A binder at this site on an actinomycete polyketide cyclase/dehydrase has to satisfy several kinds of chemistry at once. A β-strand offers backbone hydrogen bonds, while the neighbouring helical surface mixes nonpolar side chains with acidic and basic ones that are costly to bury without a partner.

Target sequence: MGILQVSSETAFPNKPAEVYDFVTDPRNWVRVYPGSEMIEGVEELPLRLGDEWHEAGTGPVRYTWRLITAVRPWRWVFQSVGKLAHSREDGSGGHDGIMTISYTFSCPGEDVTLFHRSMTVEVPKGSDLPPGLIGSFEPKYIDIYHSAVAKALNG

Starting minibinder, 64 residues: MSDRRRQRVTLSLRLKDDNGEEQSAVIHRRKNLRTGEVEVEVEMPEPERNSPTFRRIVERLMRV

Predicted structure:
């Protein structure tokens, strides 16, 4: 069994609800997150506990996400279980596992939001991590994401 | 020190090999948003036990 986790923290010069509403609308991910190419299944906002939506990324990357925590504007957690990243449409390839992404927002008081994001993947015993999955955790993608969100919110 | 002018990224790896032996590392990356300077620190509790393959994974994740 293996665990790979990346967490990040950055500040935005925005109120927590403004940051929360942008990053918790999955339809915005294709604008800001490298490799996010399509979001389907988001019909109305806000998303509610247990709602599911689908994300397609570069190549064969596919996720089905389920919302498991939503406390606006402070916390938003979603999860994908089963065939993770790099699965083919026929269910072949990829990793069996659990991927959890958690957003936490705090306001240190001055119209500034501290945005904490973590991504954790748990994989079965004896499973090698494919290079593509490891690549998804590279800090350069997090830098690009933070910069793109800041630009979308503030120009 | 909390600093609104910094980004922080922490990666934690804990991977067991086929013999059940654990290999682990923690990577801390901090970027000064005012200057663009990046600092990277790596912690490996037992680095001599880590395989060359595991070390290459860590090196990939350290890239700026």
């Amino acid at each position: 069994m293996g665990i790979l986790q990346v967490s990040s923290e950055t500040a935005f010069p925005n109120k927590p609800a403004e940051v929360y509403d942008f990053v918790t609308d999955p339809r915005n991910w294709v604008r800001v997150y490298p490799g996010s190419e399509m979001i389907e299944g988001v019909e109305e906002l806000p998303l509610r506990l247990g709602d599911e939506w689908h994300e397609a990324g570069t190549g064969p990357v596919r996720y089905t996400w389920r919302l498991i925590t939503a406390v606006r504007p402070w916390r938003w957690v979603f999860q994908s279980v089963g065939k993770l990243a790099h699965s083919r449409e026929d269910g072949s390839g990829g990793h069996d596992g659990i991927m959890t992404i958690s957003y936490t927002f705090s306001c240190p008081g001055e119209d500034v939001t501290l945005f904490h994001r973590s991504m954790t993947v748990e994989v079965p015993k004896g499973s090698d991590l494919p290079p593509g999955l490891i690549g998804s955790f590279e800090p350069k993608y997090i830098d690009i994401y933070h910069s793109a969100v800041a630009k979308a919110l503030n120009g | 020190m909390s600093d609104r002018r910094r980004q922080r990224v922490t990666l934690s790896l804990r991977l067991k090999d086929d013999n059940g032996e654990e290999q682990s590392a923690v990577i801390h990356r901090r970027k000064n948003l005012r200057t663009g300077e990046v600092e990277v620190e790596v912690e490996m509790p037992e680095p001599e036990r880590n395989s060359p393959t595991f070390r290459r994974i860590v090196e990939r994740l350290m890239r700026v």

The binder's first strand pairs with the target's strand, and its helix rests against target Pro131, Ile134, Phe137 and Glu138. All structures and outcomes here are computed predictions, plausible but untested by experiment.

Trial 1 puts histidine in place of Leu13 in the binder's first strand and alanine in place of Leu33 in a loop, and the predicted effect is negative. Leu13 only grazes target Ile3 and Leu4. Histidine settles against Leu4, but binder Leu61 loses target Ile134. Position 33 has no lasting contact in either form, and the effects of the two mutations cannot be separated.

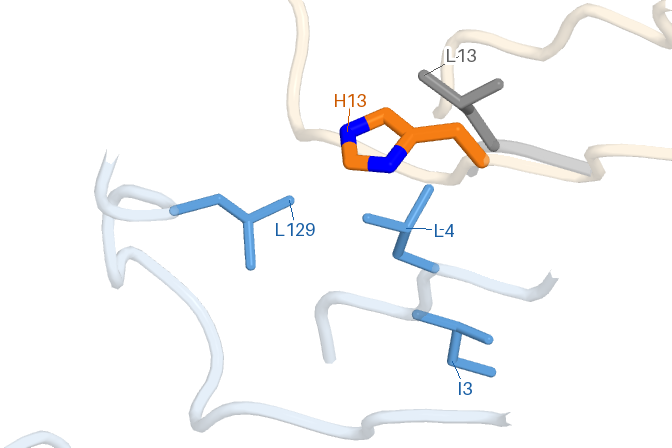
Histidine in place of Leu13 near target Ile3, Leu4 and Leu129, with the old side chain gray, the new one orange and target residues blue. Each close-up shows one of several predicted models, with close polar atoms joined by dashes; the text goes by what most predictions agree on, which may be fewer bonds.

In trial 2, phenylalanine in place of Gln7 in the binder's first strand is predicted to weaken binding relative to the starting design. Both side chains lie against target His146, so in this setting the ring appears to give up a polar group without finding a new partner.

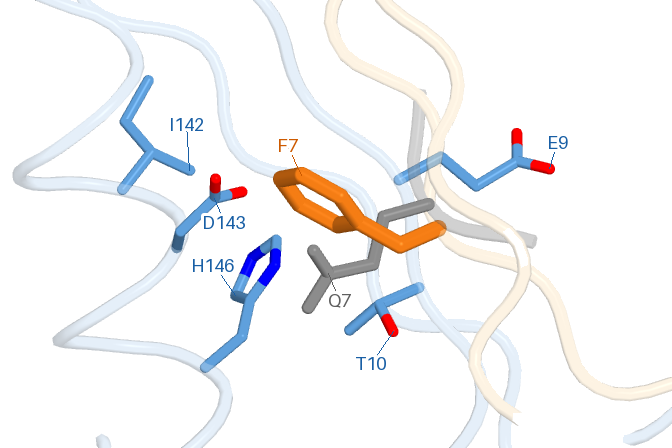
Phenylalanine in place of Gln7, with target Glu9, Thr10, Ile142, Asp143 and His146.

Trial 3, tryptophan in place of binder Leu13, is predicted to destabilize the complex. The binder shifts, the indole only brushes target Leu129, and binder Leu61 again loses target Ile134. Since histidine brings the same loss, a rigid ring here may disturb the seating of the helix.

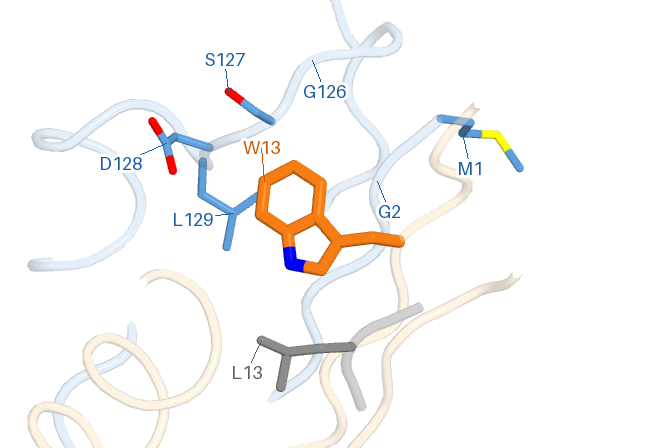
Tryptophan in place of Leu13, with the old binder overlaid on the new pose near target Met1, Gly2 and Leu129.

Trial 4 puts aspartate in place of both Ser12 and Arg14, where the binder's first strand runs into a loop. This design is predicted to bind more tightly and becomes the current lead. The two positions keep their backbone hydrogen bonds to target Gln5 and Ile3, respectively. Elsewhere, binder Gln7 gains packing and a hydrogen bond with target Asp143, and binder Lys16 gains a backbone bond to target Gly126. The benefit may therefore be indirect, and neither aspartate can be credited alone.

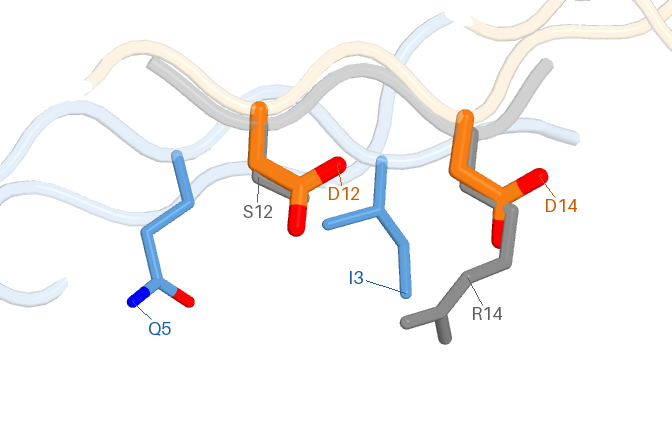
Aspartate in place of Ser12 and Arg14, with target Ile3 and Gln5.

Trial 5 combines phenylalanine in place of Gln7 with phenylalanine in place of Val64, the binder's terminal residue, and the predicted effect is strongly negative. The ring at position 7 reaches target Ser8 and Ile142 but forfeits glutamine's hydrogen bonds to target Asp143 and His146. Binder Val9, Leu11 and Lys16 lose target Ile142, Phe137 and Gly126, respectively. Position 64 stays at the fringe of target Lys140.

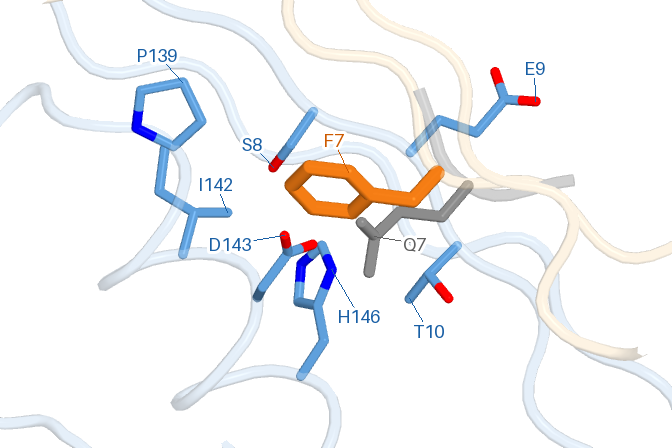
Phenylalanine in place of Gln7, with target Ser8, Ile142, Asp143 and His146.

Trial 6 tests phenylalanine in place of binder Gln7 alone on the current lead. It is predicted to strengthen binding and is carried forward. Glutamine's hydrogen bonds give way to ring contacts with target Ser8, Pro139, Ile142 and Asp143. The binder moves: its Arg8 and Thr10 release their backbone bonds to target Glu9 and Ser7, and its Arg5 gains a hydrogen bond to target Thr10. The contrast with trial 2 suggests that the ring's value depends on one or both aspartates, while the contrast with trial 5 implicates Phe64 in that loss.

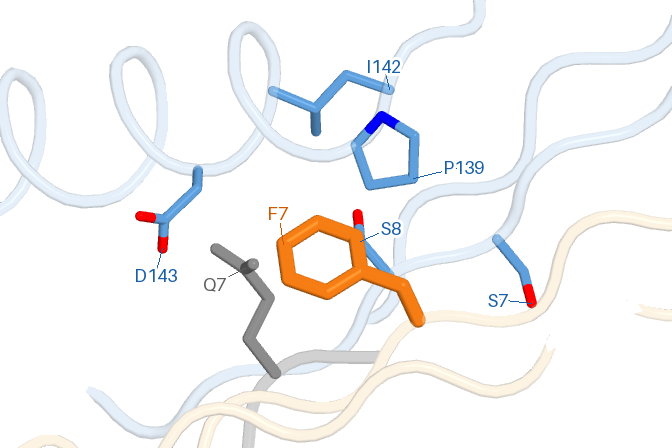
Phenylalanine in place of Gln7, with the old binder overlaid on the new pose near target Ser8, Pro139, Ile142 and Asp143.

In trial 7, threonine in place of Leu15 in the binder's loop leaves predicted binding about the same, and leucine is retained. Both residues merely skim target Gly126, Ser127 and Leu129, so a smaller, more polar side chain probably has little to lose.

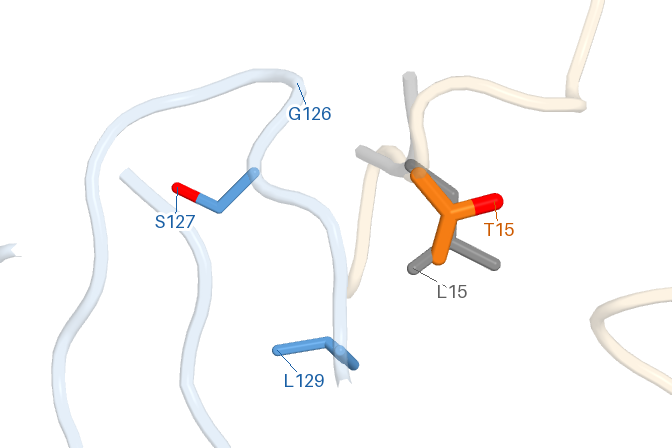
Threonine in place of Leu15, with target Gly126, Ser127 and Leu129.

With threonine in place of binder Phe7, the trial 8 design is predicted to bind more weakly. Threonine touches target Thr10 and hydrogen-bonds to target Asp143, but gives up the ring's contacts with Ser8, Pro139 and Ile142. The binder repositions, and its Arg5 loses the bond to target Thr10. A small polar group seems a poor substitute for broad aromatic packing.

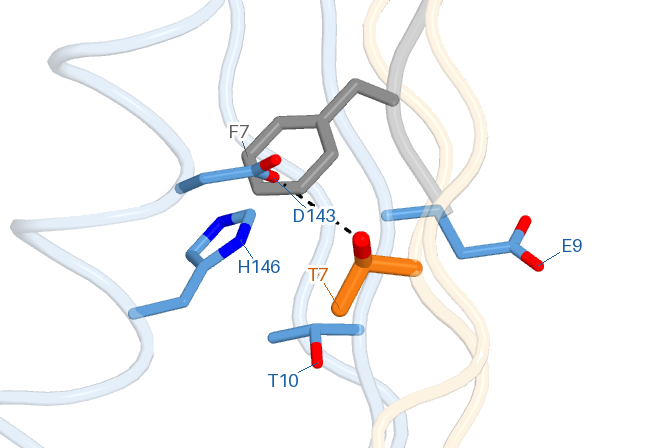
Threonine in place of Phe7, with the old binder overlaid on the new pose near target Thr10, Asp143 and His146.

Trial 9 introduces alanine in place of Asn50 and phenylalanine in place of Val64, both in loop regions of the binder, and is predicted to destabilize the complex. Position 50 has no stable contact before or after, and position 64 still only grazes target Lys140. The contacts do not explain the result, although its direction matches the earlier trial with Phe64.

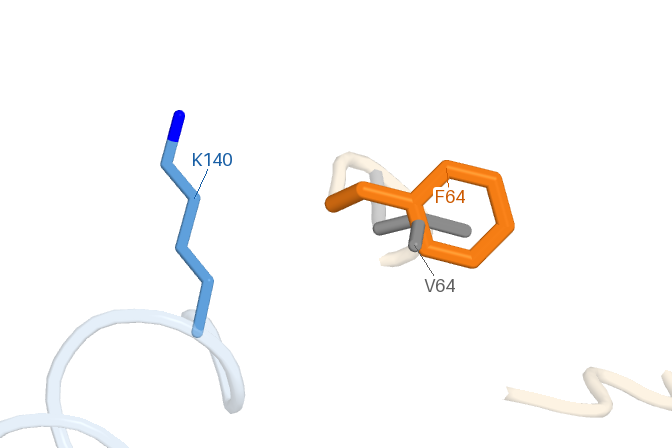
Phenylalanine in place of Val64, with target Lys140.

Alanine in place of Arg5 in the binder's first strand, trial 10, is predicted to weaken binding greatly. Arginine forms a salt bridge with target Asp143, hydrogen-bonds to its backbone and to target Thr10 and Ser147, and lies along target His146. Alanine keeps none of this. A new salt bridge from binder Arg29 to Asp143 apparently cannot replace a long side chain that supplies charge, hydrogen bonds and packing together.

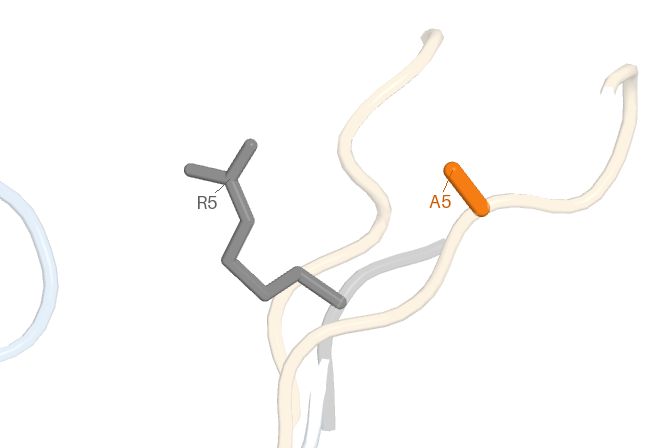
Alanine in place of Arg5, with the old binder overlaid on the new pose and no target residue close enough to draw.

Trial 11 puts leucine in place of Asp14 in the binder's loop, with a large negative predicted effect. Aspartate rests against target Lys125 and bonds to the backbone of target Gly126 through both its main chain and its side chain. Leucine instead pairs with target Ile3, and the binder shifts, regaining earlier strand bonds but losing the bond from its Arg5 to target Thr10. The polar side chain may help to hold the newer strand alignment.

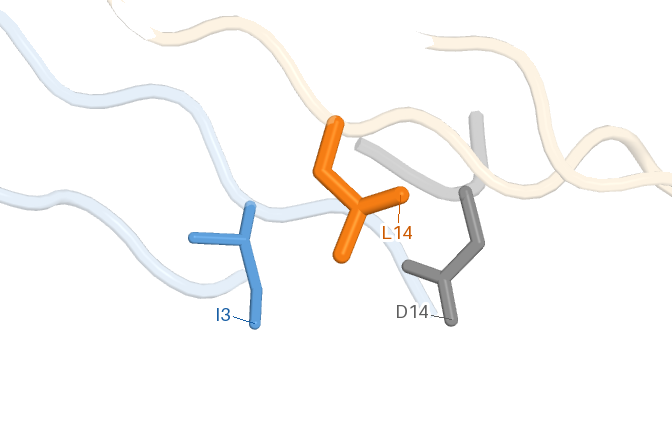
Leucine in place of Asp14, with the old binder overlaid on the new pose near target Ile3.

Trial 12 pairs methionine in place of Leu15 with valine in place of Arg60 in the binder's helix, and the design is predicted to bind far more weakly. Methionine, like leucine, makes only glancing contact with the target loop. Valine still touches target Glu138 but loses arginine's salt bridge to it, along with the hydrogen bond and packing at target Pro131. These losses are the likelier cause, though neither mutation is tested alone.

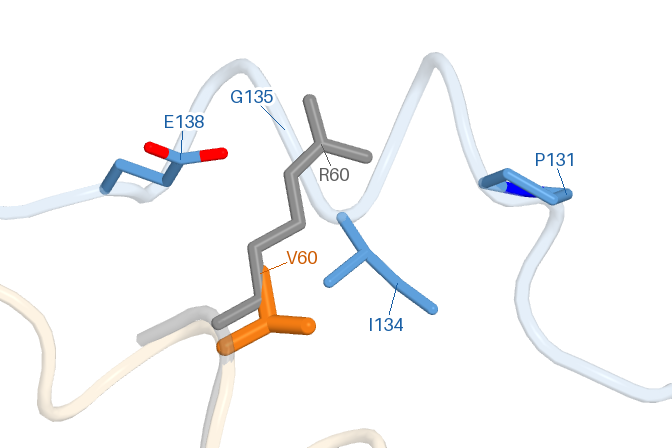
Valine in place of Arg60, with target Pro131, Ile134, Gly135 and Glu138.

In trial 13, valine in place of Ile57 in the binder's helix and histidine in place of Arg63 in its tail have an essentially neutral predicted effect, and neither is kept. Valine preserves the nonpolar contact with target Ile134. Histidine gives up a salt bridge to target Glu138 but also removes a positive charge near target Lys140, changes that may offset each other.

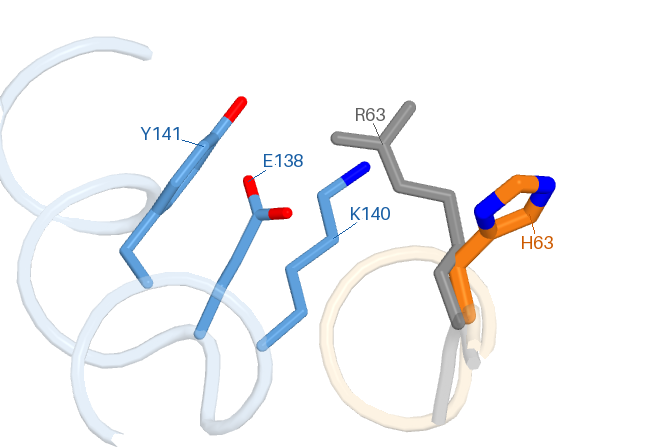
Histidine in place of Arg63, with target Glu138, Lys140 and Tyr141.

Trial 14, with leucine in place of Thr10 and phenylalanine in place of Leu11 in the binder's first strand, is predicted to destabilize the complex severely. Position 10 keeps its backbone bond to target Gln5, and position 11 still sits against target Leu4, so the contacts offer no clear explanation. Added bulk or the loss of strand-favoring threonine could contribute.

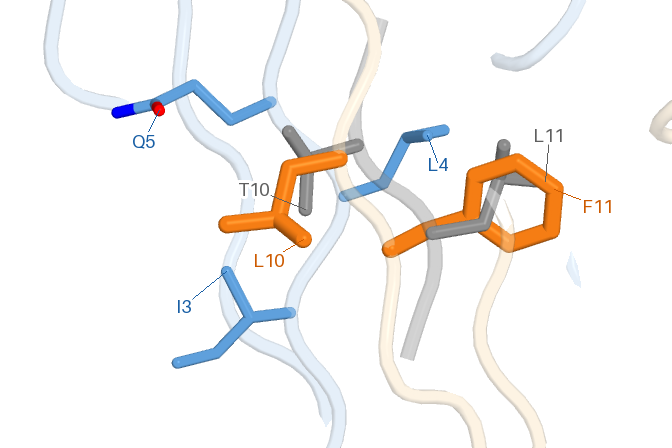
Leucine in place of Thr10 and phenylalanine in place of Leu11, with target Ile3, Leu4 and Gln5.

Trial 15 puts glutamate in place of Asp17 in the binder's loop and phenylalanine in place of His28 in its second strand. The pair is predicted to stabilize the complex and joins the current lead. Neither position has a lasting target contact before or after. Binder Asp14 gains a hydrogen bond to the backbone of target Met1 and binder Lys16 settles against target Gly126, while binder Leu13 loses target Gly2. Either mutation might act through the binder's own conformation.

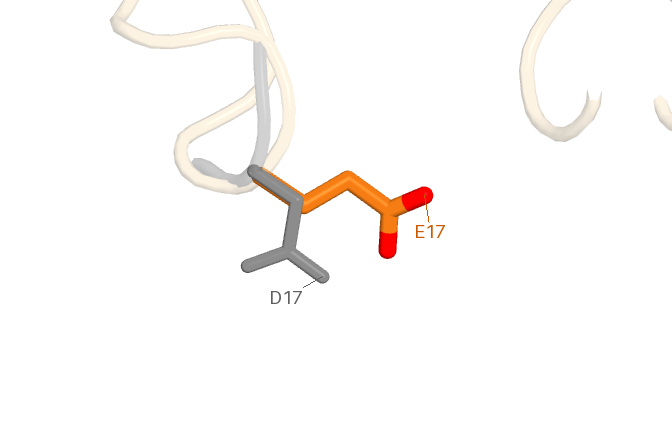
Glutamate in place of Asp17, with no target residue close enough to draw.

For trial 16, phenylalanine in place of Leu61 in the binder's helix, the predicted effect is negative. The ring keeps leucine's contacts with target Ile134, Phe137 and Glu138 and also reaches target Leu4. The contacts alone do not account for the loss, but leucine may fit this largely nonpolar patch with less strain.

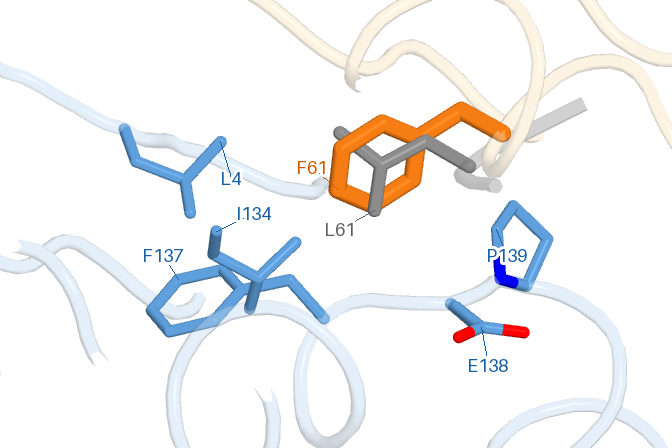
Phenylalanine in place of Leu61, with target Leu4, Ile134, Phe137 and Glu138.

Trial 17 gives the binder alanine in place of Leu13 and glutamate in place of Arg63, and is predicted to weaken binding sharply. Alanine loses leucine's contact with target Leu129, and glutamate turns the salt bridge with target Glu138 into a meeting of negative charges. Binder Arg5 also loses hydrogen bonds to target Ser147 and the Asp143 backbone. Both lost packing and repulsion may contribute.

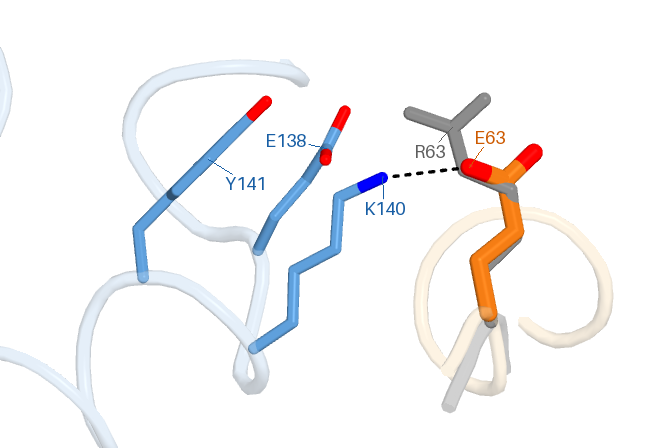
Glutamate in place of Arg63, with target Glu138, Lys140 and Tyr141.

The best design overall comes from trial 15. It carries Phe7, Asp12, Asp14, Glu17 and Phe28, has a confidently modelled interface, and is predicted to bind far more tightly than the starting design.

Final sequence: MSDRRRFRVTLDLDLKEDNGEEQSAVIFRRKNLRTGEVEVEVEMPEPERNSPTFRRIVERLMRV

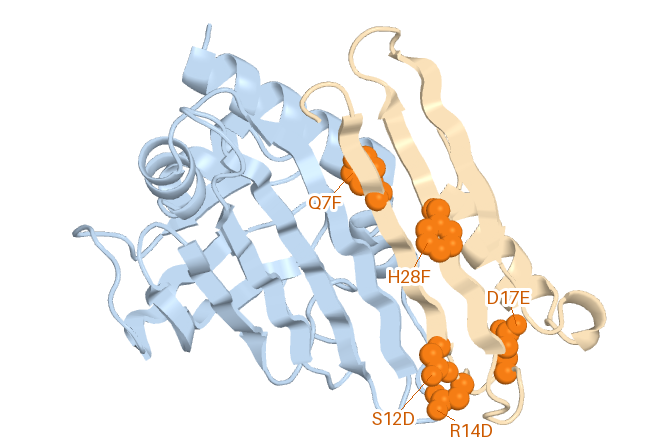
The final complex, with the target pale blue, the binder pale orange and side chains that differ from the start as orange spheres.

The predictions favor a binder strand whose backbone pairs with target Ile3, Gln5, Ser7 and Glu9, secured by side chains at both ends. At one end, arginine at binder position 5 engages target Thr10, Asp143 and Ser147, and phenylalanine at position 7 covers target Pro139 and Ile142, a benefit seen only with the aspartates at positions 12 and 14 present. At the other, binder Asp14 hydrogen-bonds to the target backbone. On the binder's helix, the predictions favor aliphatic side chains at positions 57 and 61 against target Ile134, and probably arginine at position 60 for target Glu138. Binder Glu17 and Phe28 are favored as a pair, while position 15 tolerates threonine.

The predictions disfavor truncating binder Arg5, leucine at position 14, and rings at positions 13, 61 and 64. With less certainty, because the mutations come in pairs, they also argue against extra bulk at positions 10 and 11, alanine at position 13, and a negative charge at position 63 beside target Glu138.